The starting design is an antibody Fv modelled against a bacterial protein-N(pi)-phosphohistidine--D-fructose phosphotransferase. Binding effects and structures alike are computed, with none measured.

Target: MYIVCVAACPTGVAHTYMAAEALEMVGRQRGHEVKVETQGGMGVENEITADDLARAGAVIIAADVAITGKERFDGMMKLECSVADPIKFGEAVFEAIEAEIANG

Starting design: VH: QVQLQQSGAELVRPGTSVKMSCKAAGYNSNYYFMGWIKQRPGHGLEWIGDISPRFGDINYNEKFKVKATLTADTSSVTAYMQLSSLTSEDSAIYYCTREDSLQGLYWGQGTLVTVSA VL: DIVMTQSPSSLAMSVGQKVTLSCKSSQSLYRKSLKKNFLAWYQQKPGQSPKMLVYFASNRASGVPDRFIGSGSGTDFTLTISSVQAEDLADYFCQQNSPYSMTFGAGTKLELK

This is the structural model for those sequences.
């Protein structure tokens, strides 16, 4: 499935990039195609576009702060968690969104 | 298979410092936080903190923020912990850990620190 | 910080008896977004590193015998050993693991008569 993600943390640039890398790696290992937008100290990178949203089956928001442009995801199947969750509990994150997809 | 190899036992004097190491091996080892846990007889297990070997980002348990200093070497995937101003309360086994992507931890063999006059 | 309280602190049992260990947390360990209770149980034998028995409150770790049964949710958790064996002589710890915090119970020492 195509899953789009946002990773964001308030002060640590490293957590944002670690979460993005974890989401890509764990998602790919579980058979998903994953795109991760980061919102960190360097601003917005790898921004999720309207074309991405049209393809996406679900959204993962891994953030310790309010994200920019959250309204883009209104009405989508989404999971919200801490920016640390993909890093520490990546399998649990994907199990949770996969369960939502199966019920939807 | 994840393996965590810790440095050997230390016998040290009060008021000094000690630095121990933990080398991670196995697939994607620099990717995960490496942590440290203290165990004293009769006091159970206390989480000290963790560090990202890849990015150097550190999380401390506030209780240990002055006592412990965490560092890492990215290329060798080695975490280090220095304990300062040692007292008898620092005599313990110190475990290195790594996250397993679920809830669990991989554990090193432990490093015994004995603080003795 | 989340305080983990275990009881009893120790107990002595005969082989074949049922043992129930209690672990209580000062805050709920249930995470609604992930639909999991973030509570693990560890066994530690003398001179060894801790070994995980149960994760997410009720999931048995690989290679752990069926006699180890984790249950509970929210703030109240139990580890049941349905029929204690001689090799179960150990300390047992519960643990919470959250994004930026990890705390352990003080442990229960299991002794065999």

Numbering is sequential along each chain, and residues without a chain label belong to the target. The heavy-chain CDRs cover a helical face bearing His15, Met18, Glu21 and Met25, and reach Ile87, Lys88 and Glu91. The light chain packs around the loop residue Phe89, while light-chain Arg31, Lys35 and Lys36 form salt bridges with Asp85, Glu100 and Glu95, respectively. Each variant is built on and compared with the baseline, the best design so far.

## Variant 1

With heavy-chain Ser101Thr and light-chain Arg31Ser, predicted affinity drops sharply. In the baseline, the CDR-H3 serine hydrogen-bonds backbone to backbone with Gly90 and Glu91, and the CDR-L1 arginine pairs with Asp85. The variant cannot be placed reliably. Crowding by threonine's methyl group or loss of the charge pair could be responsible.

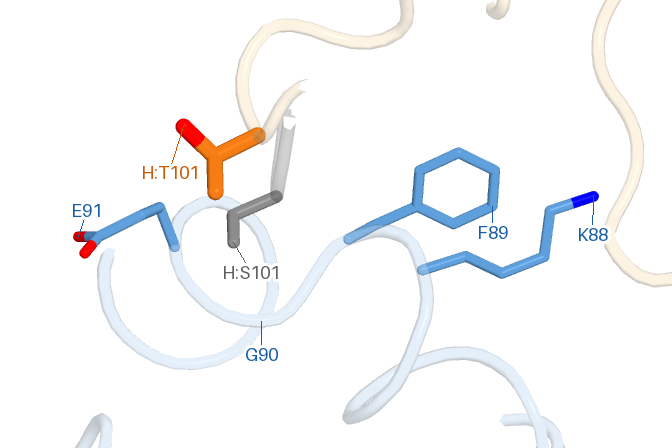
Heavy-chain Ser101Thr, laid onto the earlier pose, is shown near Lys88 to Glu91, with the old side chain gray, the new one orange and target residues blue. Only one of the repeated predictions is pictured each time, with dashes for its possible hydrogen bonds; some don't hold up in repeat predictions, and the text doesn't count them.

## Variant 2

The model estimates that light-chain Ser33Ala and Asn97Lys together boost binding. The CDR-L1 alanine only grazes Leu79, Glu80 and Ala96, as serine does. The CDR-L3 lysine still lies against Phe89 but gives up asparagine's hydrogen bond to Lys88. Nearby, light-chain Pro99 gains packing on Ala84 and Phe89, and heavy-chain Phe33 trades His15 for Lys88. This resettling may explain the gain, though neither swap can be credited alone. Both enter the baseline.

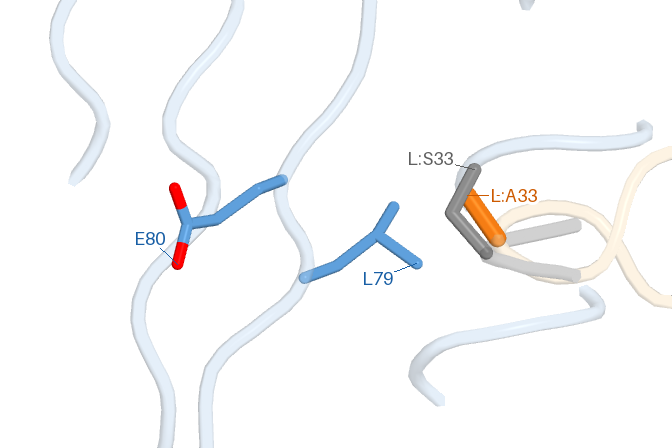
Light-chain Ser33Ala is shown with Leu79 and Glu80.

## Variant 3

For the binder carrying heavy-chain Phe55Pro and light-chain Ser98Ala, predicted association is disfavored relative to the baseline. The CDR-H2 phenylalanine rests on Met18, whereas proline finds no lasting contact. Light-chain position 98 merely brushes Phe89 either way, so the lost aromatic packing is the likelier cause.

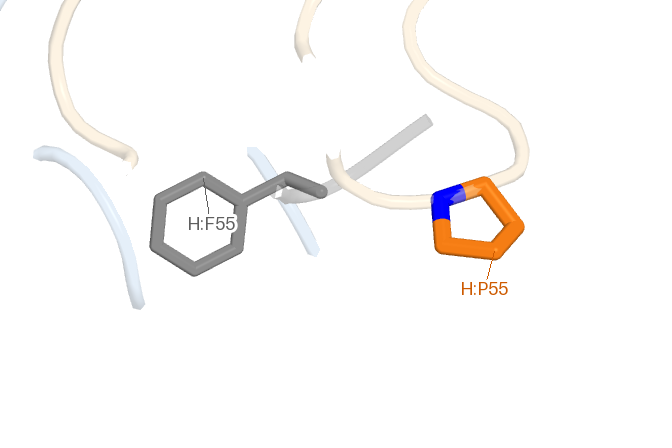
Heavy-chain Phe55Pro is shown with the old binder laid onto the new pose and no target residue close enough to draw.

## Variant 4

Heavy-chain Phe33Trp registers as a predicted gain. In CDR-H1, phenylalanine packs on Met18, Ile87 and Lys88. Tryptophan keeps the Lys88 contact and hydrogen-bonds to the Ile87 backbone, plausibly because its indole offers a donor that phenylalanine lacks. Heavy-chain Tyr31 also gains a bond to that backbone, while light-chain Tyr100 loses its bond to Asp64. The swap is carried forward.

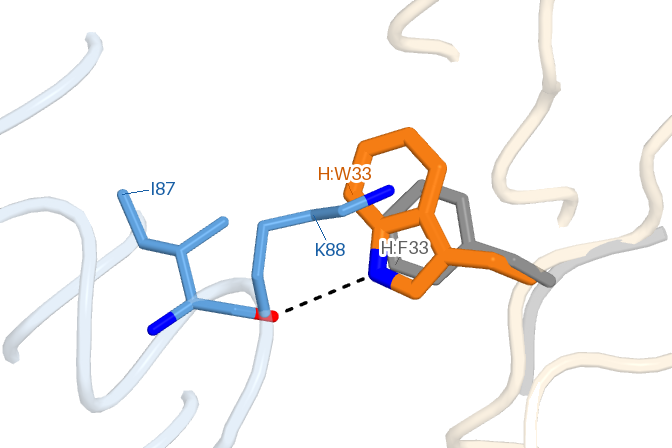
Heavy-chain Phe33Trp is shown with Ile87 and Lys88, the old binder laid onto the new pose.

## Variant 5

Bearing heavy-chain Arg54Tyr and Asp57Phe, the binder is expected to bind more strongly. In CDR-H2, tyrosine gives up arginine's salt bridge with Glu21 but stays on Met25. Phenylalanine extends aspartate's Met18 contact to Ile87, and a nonpolar ring probably suits this greasy patch better than a carboxylate. Heavy-chain Ser29 and Tyr31 gain hydrogen bonds to Gln29 and the Phe89 backbone, respectively. The pair joins the baseline.

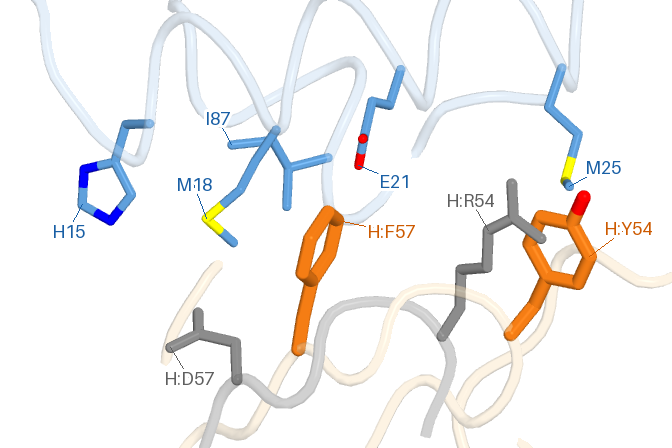
Heavy-chain Asp57Phe and Arg54Tyr are shown with His15, Met18, Glu21, Met25 and Ile87.

## Variant 6

As a result of light-chain Phe38Glu and Ser98His, much predicted affinity is lost. The CDR-L1 glutamate still meets Phe89, but substitutes a charge for an aromatic partner, a likely penalty. Histidine loses serine's faint contact with Lys88 and Phe89. Light-chain Arg31 also leaves Phe89, and heavy-chain Phe57 leaves Ile87.

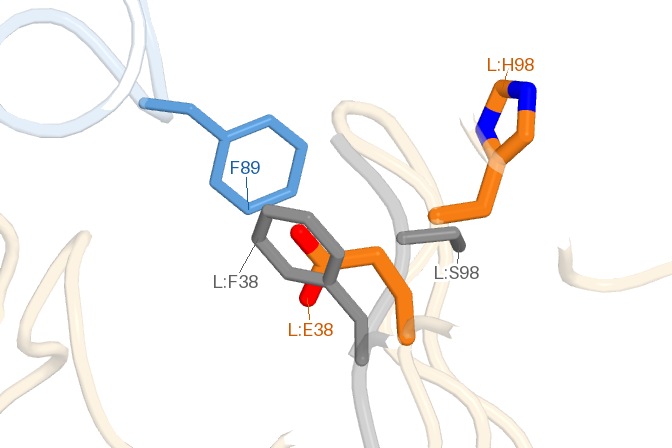
Light-chain Phe38Glu and Ser98His are shown with Phe89.

## Variant 7

Heavy-chain Tyr27Gln with light-chain Lys97Tyr is estimated to diminish binding greatly. Glutamine drops a marginal contact with Glu91. The new tyrosine packs on Phe89 as lysine does, but light-chain Arg31 and Leu34 lose that ring, and heavy-chain Phe57 loses Ile87. The bulkier residue may displace its neighbors.

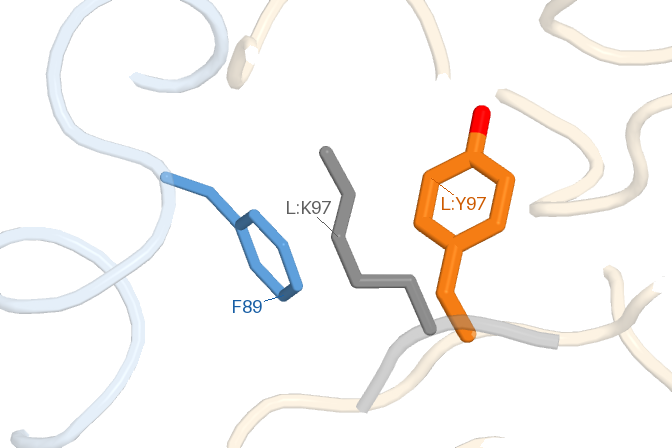
Light-chain Lys97Tyr is shown with Phe89.

## Variant 8

With light-chain Lys97Thr alone, predicted association is strongly disfavored. Threonine also touches Phe89, but the backbone hydrogen bond from light-chain Pro99 to Lys88 disappears. Asparagine, lysine, tyrosine and threonine all reach Phe89 from here, so that contact cannot explain their differences. Lysine's long, flexible chain may better accommodate the surrounding loops.

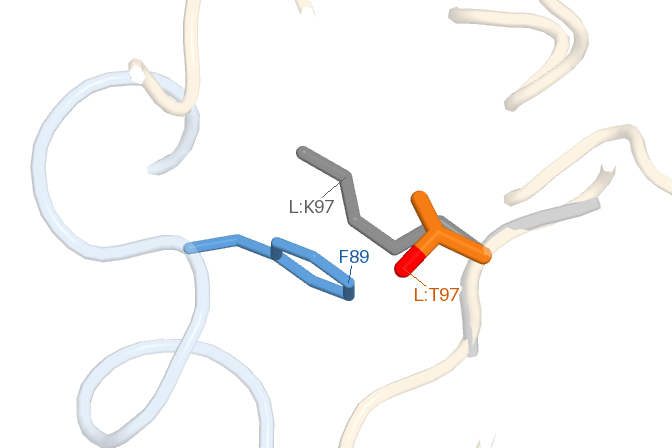
Light-chain Lys97Thr is shown with Phe89.

## Variant 9

For heavy-chain Trp33Arg with Ser101Asp, the computed verdict is a large loss. The baseline tryptophan engages Ile87 and Lys88, while the serine packs on Phe89 and bonds to the Glu91 backbone. No dependable pose emerges for the variant. Arginine near Lys88 and aspartate near Glu91 could each cause repulsion.

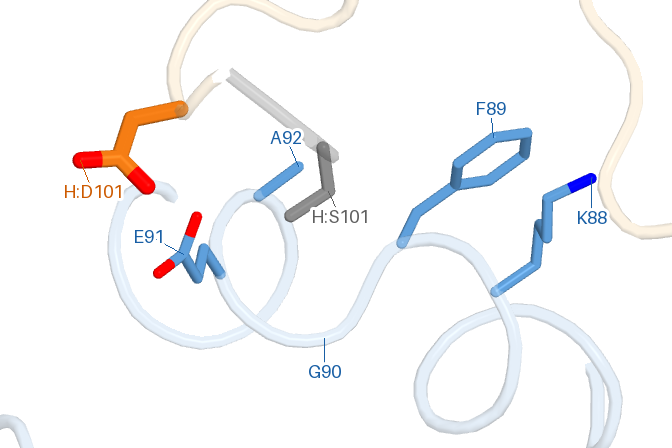
Heavy-chain Ser101Asp, laid onto the earlier pose, is shown with Lys88 to Ala92.

## Variant 10

Bearing heavy-chain Tyr54Phe and Phe57Leu, the binder is predicted to bind less strongly. The new phenylalanine keeps Met25 and adds Glu21, but leucine holds Met18 without reaching Ile87. Heavy-chain Asn30 and Phe55 also leave Met25. Leucine may be too small to span its patch, although the missing tyrosine hydroxyl could contribute.

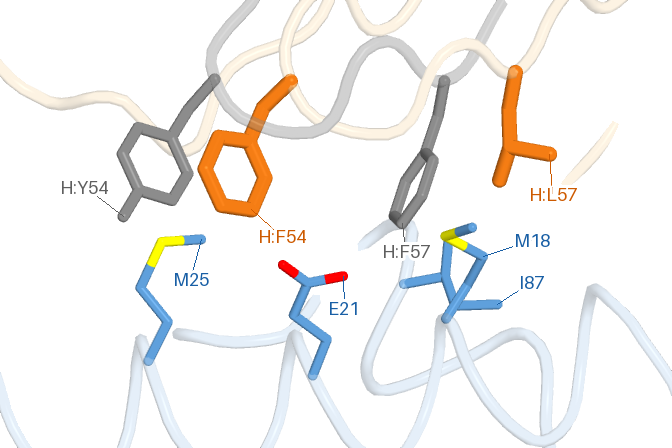
Heavy-chain Phe57Leu and Tyr54Phe are shown with Met18, Glu21, Met25 and Ile87.

## Variant 11

As a result of light-chain Pro99Glu, computed affinity falls steeply. Glutamate retains the packing on Ala84 and Phe89, but loses the backbone hydrogen bond to Lys88 and brings negative charge close to Asp85. Repulsion and the loss of proline's hold on the CDR-L3 conformation may both matter.

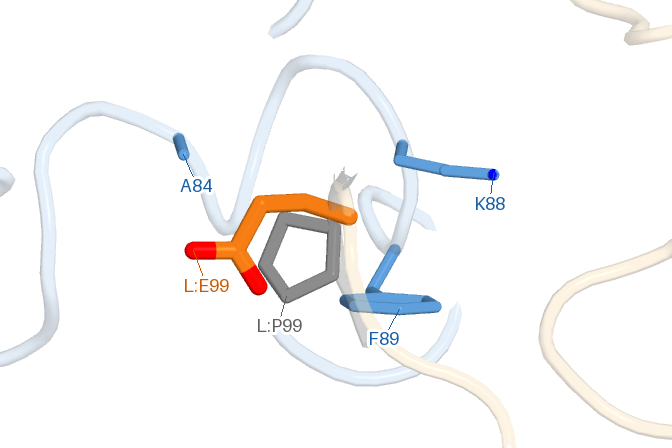
Light-chain Pro99Glu is shown with Ala84, Lys88 and Phe89.

## Variant 12

The model estimates that heavy-chain Tyr54Trp with light-chain Phe38Pro weakens binding. The new residues keep their respective partners, Met25 and Phe89. However, heavy-chain Tyr31 loses its bond to the Phe89 backbone, and heavy-chain Phe57 loses Ile87. Either the larger indole or the removal of an aromatic ring beside Phe89 could disturb the fit.

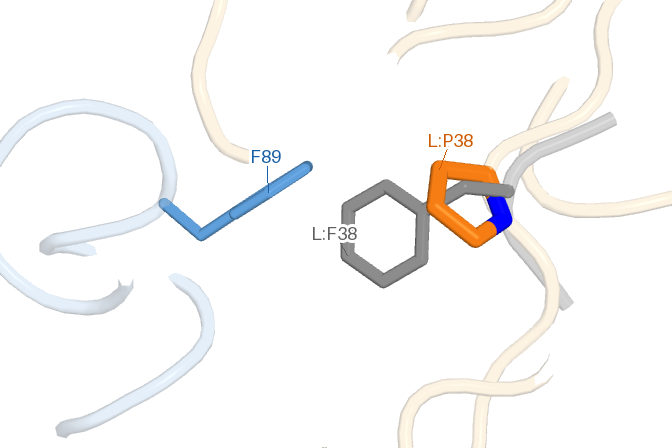
Light-chain Phe38Pro is shown with Phe89.

## Variant 13

For the binder carrying heavy-chain Tyr31Glu, predicted association is on par with the baseline. This CDR-H1 tyrosine packs on Val26, Gly90 and Glu91 and hydrogen-bonds along the backbone from Pro86 to Gly90. Glutamate keeps the Val26 and Glu91 packing and bonds to the backbone of Gly90 and Glu91. That may offset its like charge beside Glu91 and the hydrogen bonds lost elsewhere, though the contacts do not fully explain the tie. Tyrosine stays.

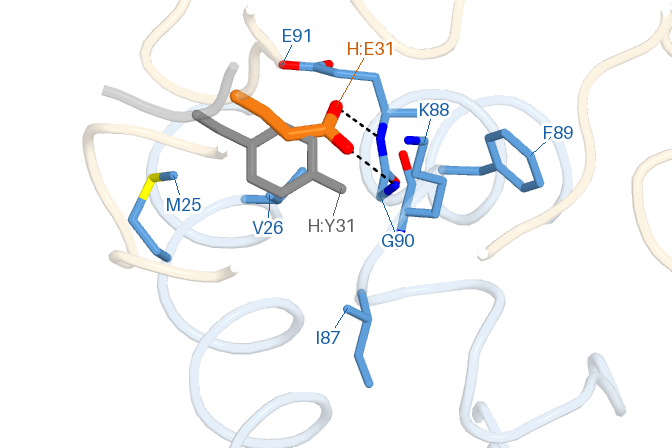
Heavy-chain Tyr31Glu is shown with Met25, Val26 and Ile87 to Glu91.

## Variant 14

Light-chain Ala33His with Pro99Tyr comes out as a large predicted loss. Histidine keeps alanine's contact with Cys81, tyrosine keeps proline's with Ala84 and Phe89, and both hydrogen-bond to Asp85. Yet the backbone bond to Lys88 disappears, and heavy-chain Trp33 and Phe57 stop packing on Ile87. The new polar contacts apparently fail to compensate.

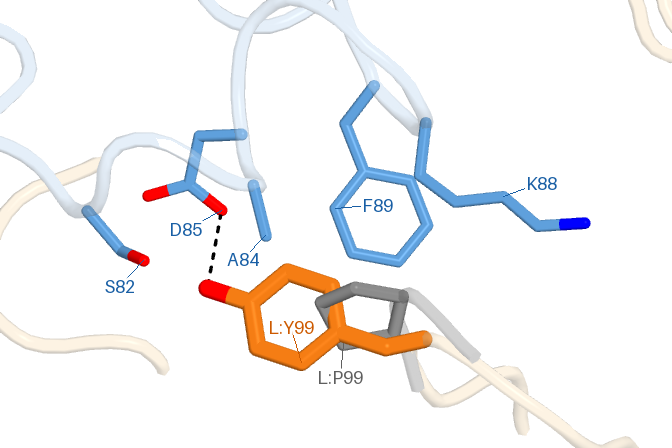
Light-chain Pro99Tyr is shown with Ser82, Ala84, Asp85, Lys88 and Phe89.

## Variant 15

Bearing heavy-chain Tyr31Arg, the binder is expected to bind far less strongly. Arginine only skims Met25, abandoning tyrosine's packing and backbone bonds, and the heavy chain also loses contacts at Gln29, Met25 and Ile87. Since glutamate is tolerated, the site seems to need a side chain that nestles against Val26 and bonds to the backbone near Gly90, whether aromatic or not.

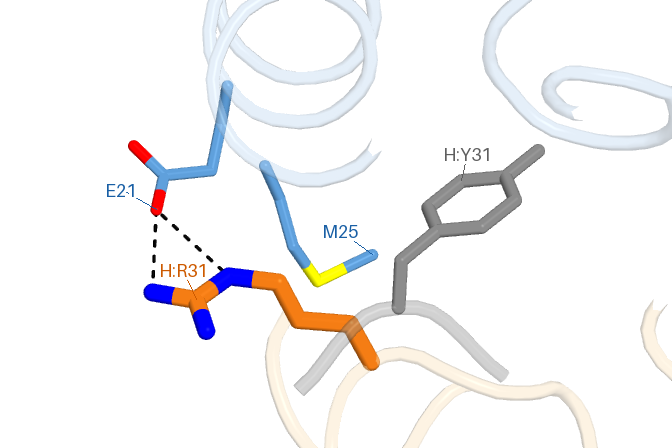
Heavy-chain Tyr31Arg is shown with Glu21 and Met25, the old binder laid onto the new pose.

## The final design

Variant 5 is the best overall, with a confidently modelled interface and far stronger predicted binding than the start. It carries heavy-chain Phe33Trp, Arg54Tyr and Asp57Phe, and light-chain Ser33Ala and Asn97Lys.

Final design: VH: QVQLQQSGAELVRPGTSVKMSCKAAGYNSNYYWMGWIKQRPGHGLEWIGDISPYFGFINYNEKFKVKATLTADTSSVTAYMQLSSLTSEDSAIYYCTREDSLQGLYWGQGTLVTVSA VL: DIVMTQSPSSLAMSVGQKVTLSCKSSQSLYRKALKKNFLAWYQQKPGQSPKMLVYFASNRASGVPDRFIGSGSGTDFTLTISSVQAEDLADYFCQQKSPYSMTFGAGTKLELK

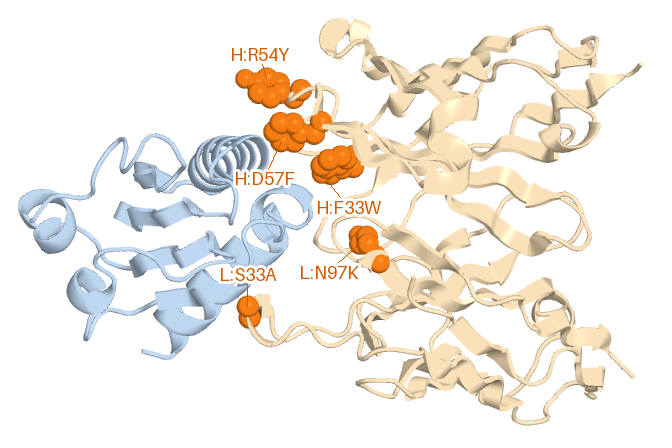
The final complex is shown with the target pale blue, the binder pale orange and side chains that differ from the start as orange spheres.

The predictions favor a binder that grips the Ile87 to Glu91 stretch through both packing and backbone hydrogen bonds. On the heavy chain, this means tryptophan at 33, tyrosine or glutamate at 31, and probably a small serine at 101. Aromatic side chains at heavy-chain 54, 55 and 57 cover Met25, Ala22, Met18 and Ile87. On the light chain, Phe38, Lys97 and Pro99 surround Phe89, while Arg31, Lys35 and Lys36 complement the acidic rim.

The clearest swaps to avoid are heavy-chain Tyr31Arg and light-chain Lys97Thr and Pro99Glu, each costly by itself in the model. Paired swaps also argue, less directly, against replacing the interface aromatics with small or charged residues, or adding bulk in CDR-L3. New hydrogen bonds at the edge appear to be a poor trade for packing on Ile87 and the backbone bond to Lys88.